Student: A tryptophan stands out on a helix at this site of ChaB, a putative cation transport regulator. What surrounds it, and what do we start from?

The target is: MPYKDNASLPDAVQHVLPEHAQAIYREAFNHAWEEYKHASDRRGDQGREETAHKVAWSAVKQTYKKGDDDKWHPK

The starting antibody Fv is: VH: EVKLQQSGAELARPGTSVKLSCKASGYTFTSYSMQWIKQRPGQGLEWIGAVTPKSGDTRFSQKFKGKATLTADKSSSTAYMQLSSLSSEDSAVYFCARGPSAYSEYFLRGFDYWGQGTSVTVSA VL: DIVMTQSQKFMSTSIGDRVSITCKASQNVGLLLAWYQQKPGQSPKLLIYSATNRFTGVPDRFIGSESGTDFTLTISNMQSEDLADYFCQQSHRLPYAFGAGTKLELK

A model of the two together, with the target as the first chain:
Amino acid sequence: MPYKDNASLPDAVQHVLPEHAQAIYREAFNHAWEEYKHASDRRGDQGREETAHKVAWSAVKQTYKKGDDDKWHPK
Amino acid sequence: EVKLQQSGAELARPGTSVKLSCKASGYTFTSYSMQWIKQRPGQGLEWIGAVTPKSGDTRFSQKFKGKATLTADKSSSTAYMQLSSLSSEDSAVYFCARGPSAYSEYFLRGFDYWGQGTSVTVSA
Amino acid sequence: DIVMTQSQKFMSTSIGDRVSITCKASQNVGLLLAWYQQKPGQSPKLLIYSATNRFTGVPDRFIGSESGTDFTLTISNMQSEDLADYFCQQSHRLPYAFGAGTKLELK
């Protein structure tokens, strides 16, 4: 299911991502959620939501990196 | 083989503190979180909190803030939980469990390996 | 706080039966739902993560499914070693929360 705002993201995501990265995550997730609404669009019969989280993390990683503090910072 | 070896049973008086340990082996200690869970006899499981050993970052159930302190020693691959101001309600079995770190969809994983549990008994 | 409700505390079953254990979240938890098995005197063992994915070494007879906030663990051919307590757990919001458990017993 899509996320309406950053506050609705999973705790693990909110805990480690700064607000802008959370927005990137949410937008990428919501886009992928709609794109993968049919099982045939998903790899290995994995669920729609797991696929969308994978896409969202990939989007964040383009401009952010995980620091030694286990928080994510701009590259 | 992933293994979490917890310290032995504790018998403590009310108002004192105990420090429980959870020694990890068989995996890269700093690549996972360590979770702590309470189970009283005949009752369900309660999540206490977690520590991220790499940074020392912690998160807690609000109920256990001020009660539990979570730390990790990277050099010995050991996580610790200190319980303070003990009362009879703290009598329980306490588990450590390995959890995911949030850096990919792997945060969707559950608590995949658990320690054997440490019994804490608080009695006057 | 998110409450995880397992409405049946005990379930009587027979070897070979198909058994379904239910768990309802009070709010949307997405896929952040796991199932654990616990036998007397033992620590919990992870069975299912992400609502539907079997953890390594878990027999194919354990099937996780979901519909909205309703989650089900199904054992398709119950074996004697499956007699245990079963707990669901959400990790969407702090505090992470477990259901109260469902104990499978022989009829």
């Amino acid at each position: 299911m899509p996320y309406k705002d950053n506050a609705s993201l999973p705790d693990a995501v909110q805990h480690v991502l700064p607000e802008h990265a959370q927005a990137i995550y949410r937008e990428a997730f919501n886009h992928a959620w709609e794109e993968y609404k049919h099982a045939s669009d998903r790899r290995g019969d994995q669920g729609r939501e797991e696929t969308a989280h994978k896409v969202a993390w990939s989007a964040v990683k383009q401009t952010y990196k995980k620091g030694d503090d286990d928080k994510w910072h701009p590259k | 083989e992933v293994k979490l070896q917890q310290s032995g049973a504790e018998l403590a008086r009310p108002g004192t503190s105990v420090k429980l340990s959870c020694k990890a082996s068989g995996y890269t200690f700093t690549s996972y979180s360590m979770q702590w869970i309470k189970q009283r006899p005949g009752q369900g499981l309660e999540w206490i909190g977690a520590v991220t050993p790499k940074s020392g970052d912690t998160r807690f159930s609000q109920k256990f803030k001020g009660k539990a302190t979570l730390t990790a020693d990277k050099s010995s691959s050991t996580a610790y939980m200190q319980l303070s101001s003990l009362s009879s309600e703290d009598s329980a079995v306490y588990f450590c469990a390995r959890g995911p770190s949030a850096y990919s969809e792997y945060f969707l994983r559950g608590f995949d390996y658990w320690g054997q549990g440490t019994s804490v008994t608080v009695s006057a | 706080d998110i409450v995880m409700t397992q409405s049946q505390k005990f379930m009587s079953t027979s070897i070979g039966d198909r058994v379904s254990i239910t768990c309802k979240a009070s709010q949307n938890v997405g896929l952040l739902l796991a199932w654990y098995q616990q036998k007397p005197g033992q620590s919990p063992k992870l069975l299912i993560y992400s609502a539907t994915n079997r953890f390594t070494g878990v027999p194919d007879r354990f099937i996780g499914s979901e519909s909205g906030t309703d989650f089900t663990l199904t054992i398709s051919n119950m074996q004697s070693e499956d007699l245990a307590d079963y707990f669901c757990q959400q990790s969407h919001r702090l505090p992470y929360a477990f259901g109260a458990g469902t104990k499978l017993e022989l009829k």

Tutor: That is W57, near a nonpolar patch of P10, A12, V13 and V16, with acidic and basic residues around the edges. Antibody residues carry VH or VL, numbered sequentially along each chain; unlabelled residues are the target's. All structures and effects here are computed, not measured, with each effect coming from a comparison of modelled interfaces. The best design so far is the baseline.

Student: What happens with VL R93->L and L94->F, in CDR-L3?

Tutor: Predicted affinity falls. In the baseline, VL R93 hydrogen-bonds to the A7 backbone and VL L94 rests against D11. Leucine's side chain cannot make that bond, which may matter, but the model cannot place this variant reliably, so its new contacts are unknown.

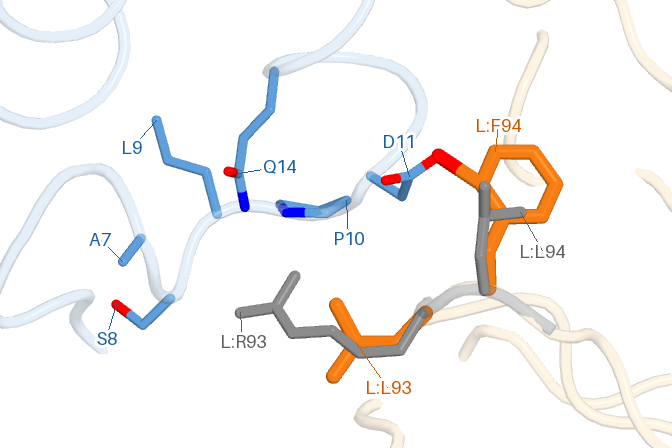
VL R93->L and L94->F near A7 and D11, with old side chains gray, new ones orange and target residues blue. Each close-up shows one of several predicted models, with close polar atoms joined by dashes; the text counts only contacts that most of the models share.

Student: And VH S104->M, E105->Q and L108->Y, in CDR-H3?

Tutor: Predicted affinity is about unchanged. VH M104 keeps the backbone bond to W57 and adds packing against V16 and W57, while VH Y108 covers E50 and H53 as leucine does. VH R109 gains a salt bridge to E50, but VH Q105 leaves K54 and VL Y96 loses its bond to D11. Gains and losses may cancel.

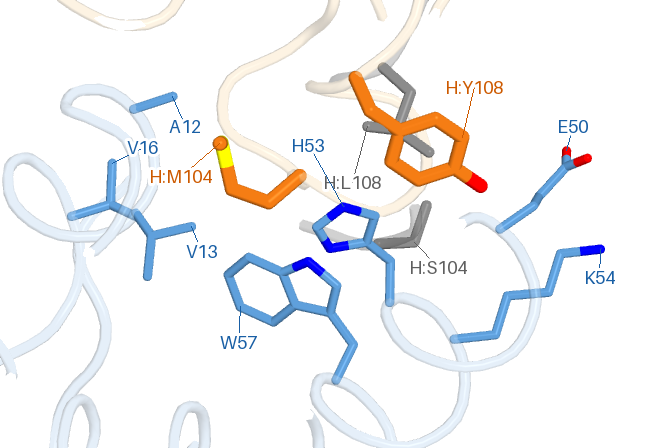
VH L108->Y and S104->M with V16, E50, H53 and W57.

Student: What about VH Y103->D, S104->E and E105->F in that loop?

Tutor: By the score, it is level with the baseline. VH E104 forms a salt bridge with K61, and VH F105 stays against K54. However, VH D103 only grazes W57, giving up tyrosine's contacts with K61 and K66. VH A102 also leaves A12 and VH F107 leaves W57, perhaps offsetting the new charge pair.

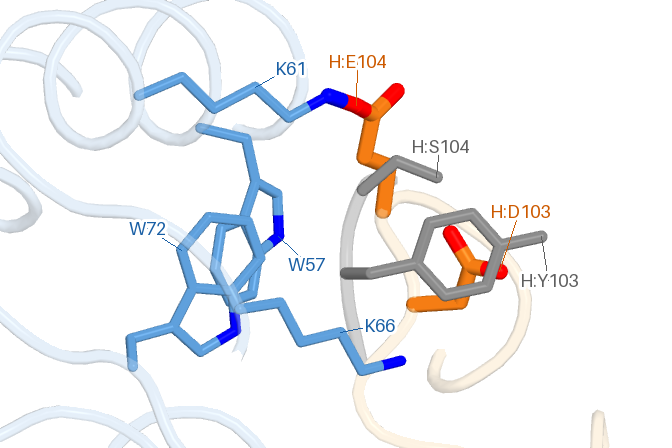
VH S104->E and Y103->D with W57, K61 and K66.

Student: Suppose we take VH S104->A with F107->W.

Tutor: That is expected to hurt greatly. VH F107 nestles among P10, A12, V13, H53 and W57, and tryptophan may be too large there. No dependable pose emerges to check this, and the alanine's share is unknown.

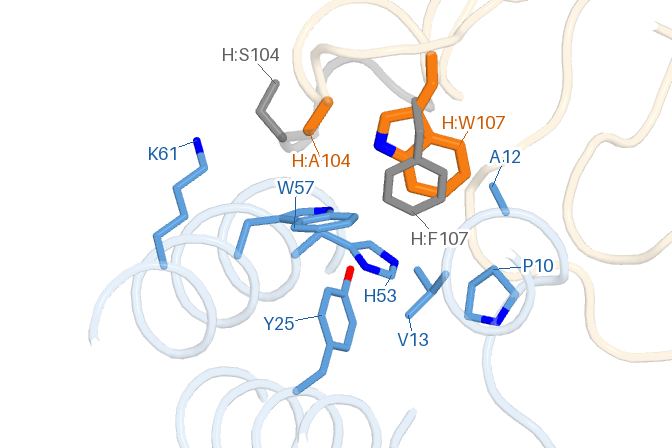
VH F107->W and S104->A laid onto the baseline pose, near P10, V13, H53 and W57.

Student: How do VH Y103->F and F107->M fare?

Tutor: The variant is less likely to bind, by the model. VH Y103, which lies against K66, loses its hydroxyl, and the flat ring at VH 107 becomes a flexible chain. Nonpolar character alone may not suit that pocket, though the pose is too uncertain to say.

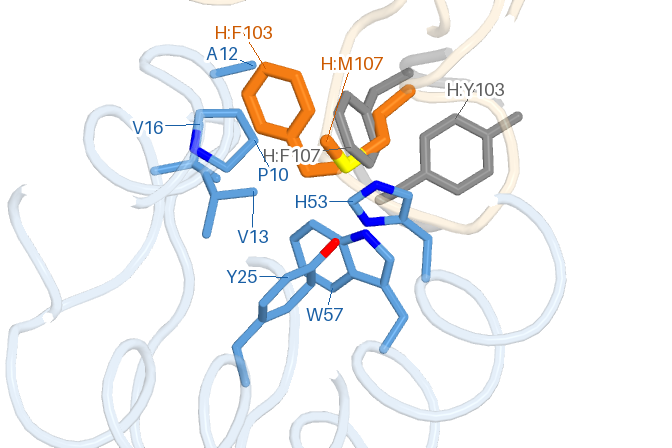
VH F107->M and Y103->F near P10, V13, H53 and W57.

Student: What of VH S104->R, with VL N28->H and G30->A in CDR-L1?

Tutor: The set is predicted to impair binding. In the baseline, VH S104 bonds through backbone to W57, VL N28 touches M1, and VL G30 skims E49. Arginine might be repelled by nearby K61, but no trustworthy placement supports that guess.

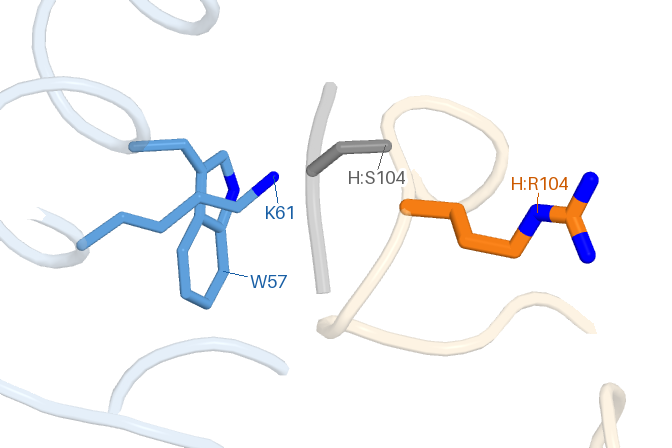
VH S104->R with W57 and K61.

Student: And VH S55->D in CDR-H2, with S101->G and S104->Y in CDR-H3?

Tutor: Predicted affinity falls sharply, and the pose is unresolved. VH S55 hydrogen-bonds to D70 in an acidic stretch with D68 and D69, where another aspartate would plausibly be repelled. Glycine could also loosen CDR-H3, and tyrosine could crowd W57.

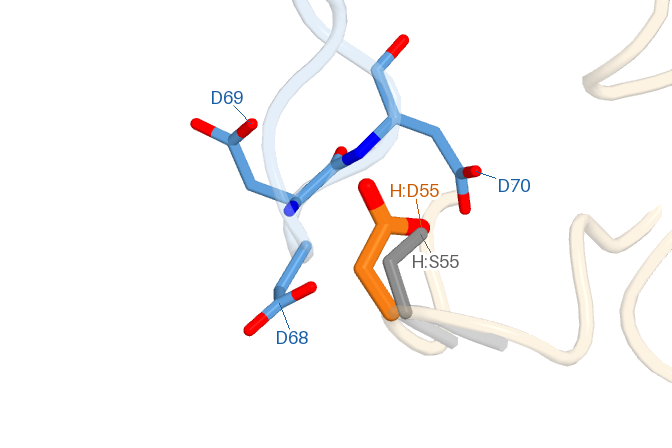
VH S55->D laid onto the baseline pose, beside D68, D69 and D70.

Student: What about VH Y103->D and L108->F, with VL L94->N?

Tutor: This variant is superior by the score and becomes the baseline. VH D103 now forms a salt bridge with K66, hydrogen-bonds to W72, and lies against V16 and W57. VH F108 retains E50 and H53, while VL N94 nearly lets go of D11. The charge pair is an appealing explanation, but the same aspartate misses it alongside VH E104 and F105, so its effect probably depends on its neighbours.

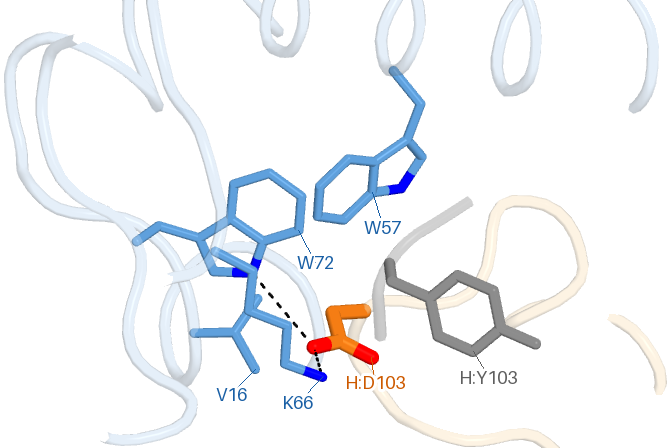
VH Y103->D with V16, W57, K66 and W72.

Student: From there, what do VH D103->G, VL H92->E and VL R93->F do?

Tutor: They are expected to hurt badly. Glycine removes the carboxylate facing K66. VL H92 sits against P10 and bonds to the S8 and D11 backbones, so glutamate there would bring negative charge near D11. The VL R93 side chain that reaches A7 also goes. With no credible pose, these causes cannot be separated.

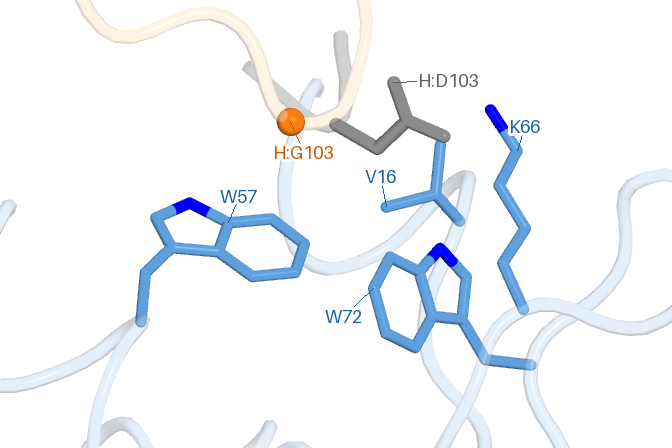
VH D103->G laid onto the baseline pose, near V16, W57, K66 and W72.

Student: How about VH K54->R in CDR-H2 and VL L31->F in CDR-L1?

Tutor: Predicted affinity rises, and both edits join the baseline. VL L31 touches E49; the phenylalanine also reaches W33 and adds a backbone bond to E49. VH R54 remains near the like charge of K66 but gains packing against D70. The added contact, especially between aromatic rings, may outweigh the loss of VH D103's bond to W72.

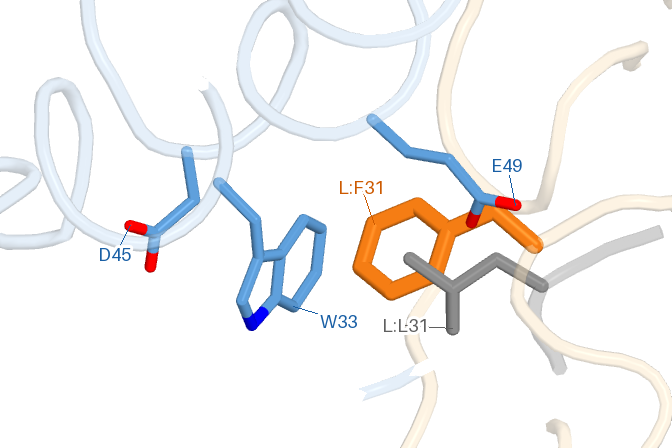
VL L31->F with W33, D45 and E49.

Student: What follows from VH S55->Y and VL L32->I?

Tutor: By the score, the pair is inferior. VH Y55 still touches D70 but lacks serine's hydrogen bond, while VL I32 meets P10 as leucine does. Elsewhere, VH D103 leaves W57 and W72, and VH R109 loses its salt bridge to E50. Despite some VL gains, the bulky tyrosine may unsettle the fit.

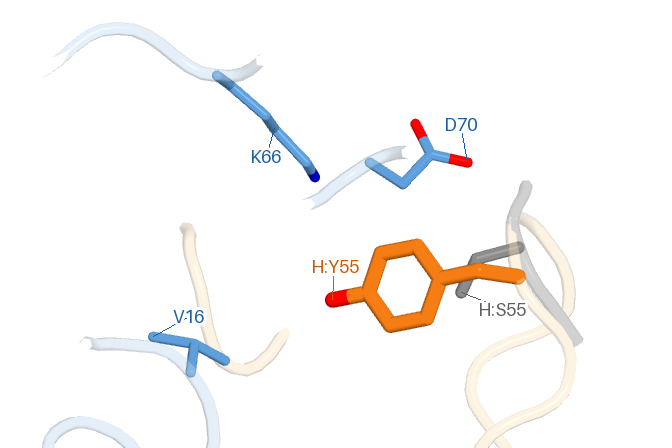
VH S55->Y with V16, K66 and D70.

Student: And VH D57->S, F107->E and F108->H?

Tutor: The model makes this variant less likely to bind, and its pose shifts. VH S57 loses the hydrogen bond to H15. VH E107 keeps H53 but abandons P10, A12, V13 and W57, ending up near the like charge of E50. VH H108 makes no lasting contact. Charge seems a poor substitute for a ring on this nonpolar patch.

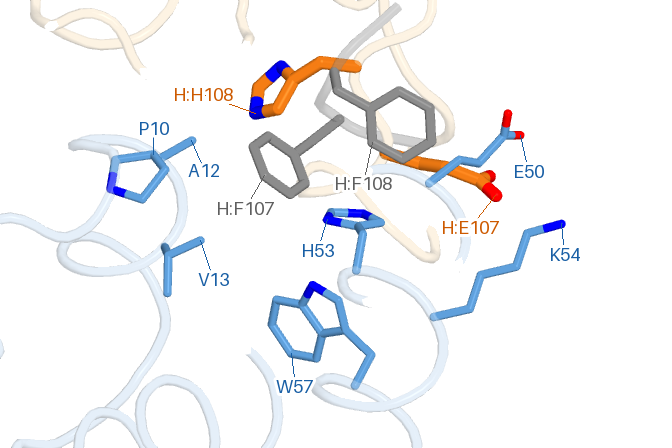
VH F107->E and F108->H with P10, V13, E50 and H53.

Student: What about VH T58->Y and E105->N, with VL N53->K in CDR-L2?

Tutor: Together they are predicted to improve binding greatly, and they are carried forward. VL K53 trades asparagine's hydrogen bond to E50 for a salt bridge with E49. VH N105 gives up contact with W57 and only brushes E50 and K54, while VH 58 hardly meets H15 before or after. VH R54 gains a bond to the G67 backbone. Adding a positive charge and removing a negative one near E49 and E50 may explain the gain, though no edit is isolated.

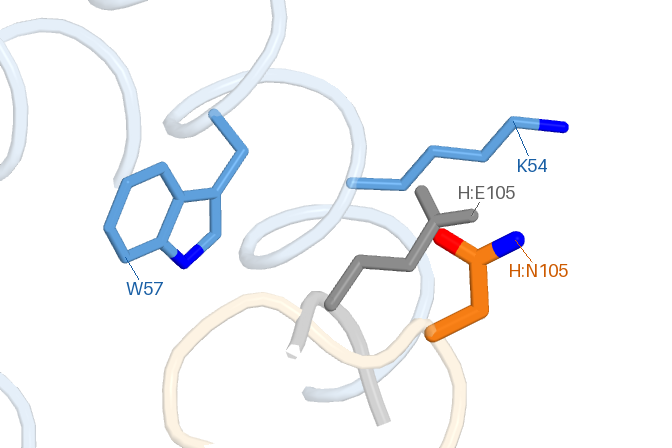
VH E105->N with K54 and W57.

Student: How do VH S104->D and R109->L fare with VL F31->L?

Tutor: Predicted affinity falls a long way, and the pose moves. VH D104 swaps a backbone bond to H53 for a salt bridge with K61, but VH L109 cannot pair with E50 as arginine does. VL F31 lies against P2, Y3, F29, W33 and E49; leucine keeps only E49 of these and settles by Q46 and E50. The new charge pair apparently cannot make up for those losses.

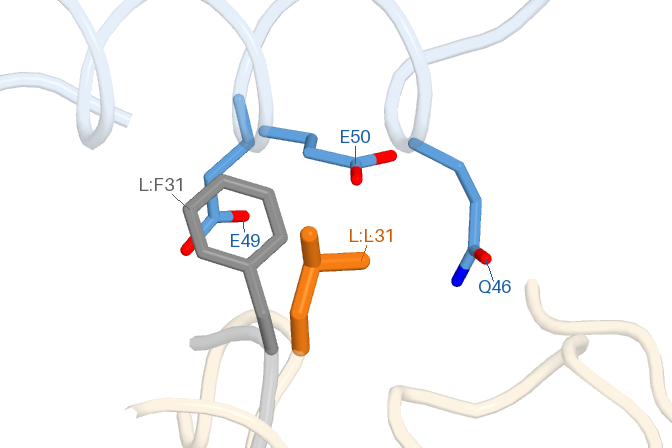
VL F31->L near Q46, E49 and E50, with the old binder laid onto the new pose.

Student: What happens with VH D103->E, VL L32->I and VL K53->S?

Tutor: This variant is far inferior by the score. VH E103 keeps the K66 salt bridge, but the longer chain leaves W57 and W72 and approaches negatively charged D70. VL S53 exchanges the E49 salt bridge for a hydrogen bond to Q46, and VL I32 stays on P10. Side-chain length at VH 103 and charge at VL 53 may both matter.

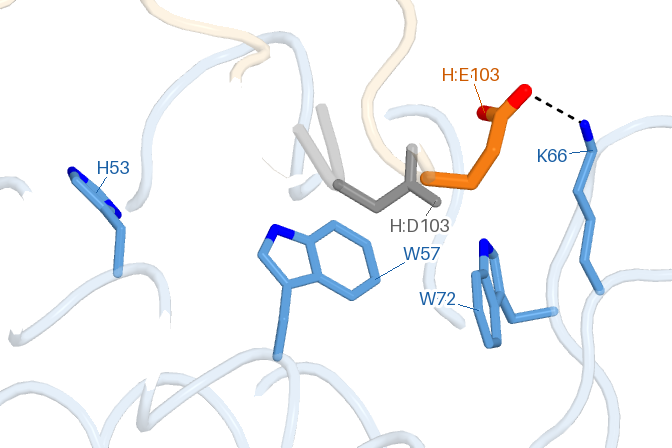
VH D103->E with H53, W57, K66 and W72.

Student: And VH F107->P with VL K53->F?

Tutor: The two are predicted to impair binding severely. Proline gives up the ring's packing against P10, A12, V13 and H53, only glancing off A12 and W57, and it may distort the loop. VL F53 rests on Q46, with no charge to offer E49. Either loss could contribute.

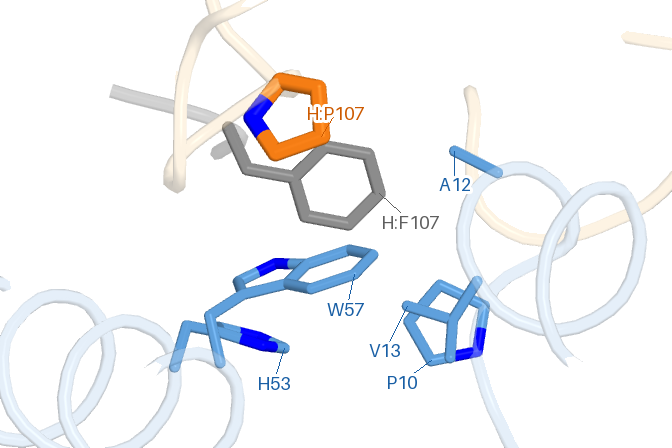
VH F107->P with P10, A12, V13, H53 and W57.

Student: Which design is best overall?

Tutor: The one carrying VH K54->R, T58->Y, Y103->D, E105->N and L108->F, with VL L31->F, N53->K and L94->N. Its predicted affinity is far above the start's, and its interface is modelled with confidence.

Its sequence is: VH: EVKLQQSGAELARPGTSVKLSCKASGYTFTSYSMQWIKQRPGQGLEWIGAVTPRSGDYRFSQKFKGKATLTADKSSSTAYMQLSSLSSEDSAVYFCARGPSADSNYFFRGFDYWGQGTSVTVSA VL: DIVMTQSQKFMSTSIGDRVSITCKASQNVGFLLAWYQQKPGQSPKLLIYSATKRFTGVPDRFIGSESGTDFTLTISNMQSEDLADYFCQQSHRNPYAFGAGTKLELK

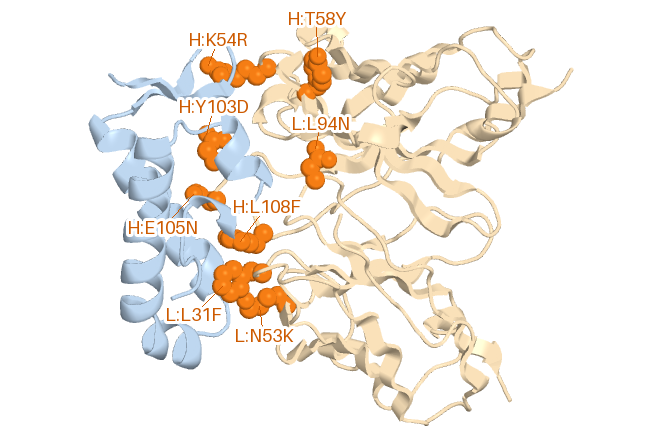
The whole final complex, with the target pale blue, the binder pale orange and side chains that differ from the start as orange spheres.

Student: So what does this target want from a binder?

Tutor: Since the edits come in groups, each preference is an inference. The predictions favor phenylalanine at VH 107, against P10, A12, V13 and H53; every variant replacing it does worse. Rings at VH 108 and VL 31 extend that packing toward F29, with VL F31 also reaching W33.

Around these, they favor matched charges: VH R109 for E50, VL K53 for E49, VH R59 for D11, and a short aspartate at VH 103 that pairs with K66 while touching W57 and W72. At D70 they favor arginine at VH 54 and a small hydrogen-bonding serine at VH 55. VH D57 holds H15, and VL H92 holds the backbone around P10.

They disfavor acid or bulk at VH 55, shortening or lengthening VH D103, and removing the positive charges that face E49 and E50. A salt bridge from VH 104 to K61 brings no predicted gain in either variant that forms it.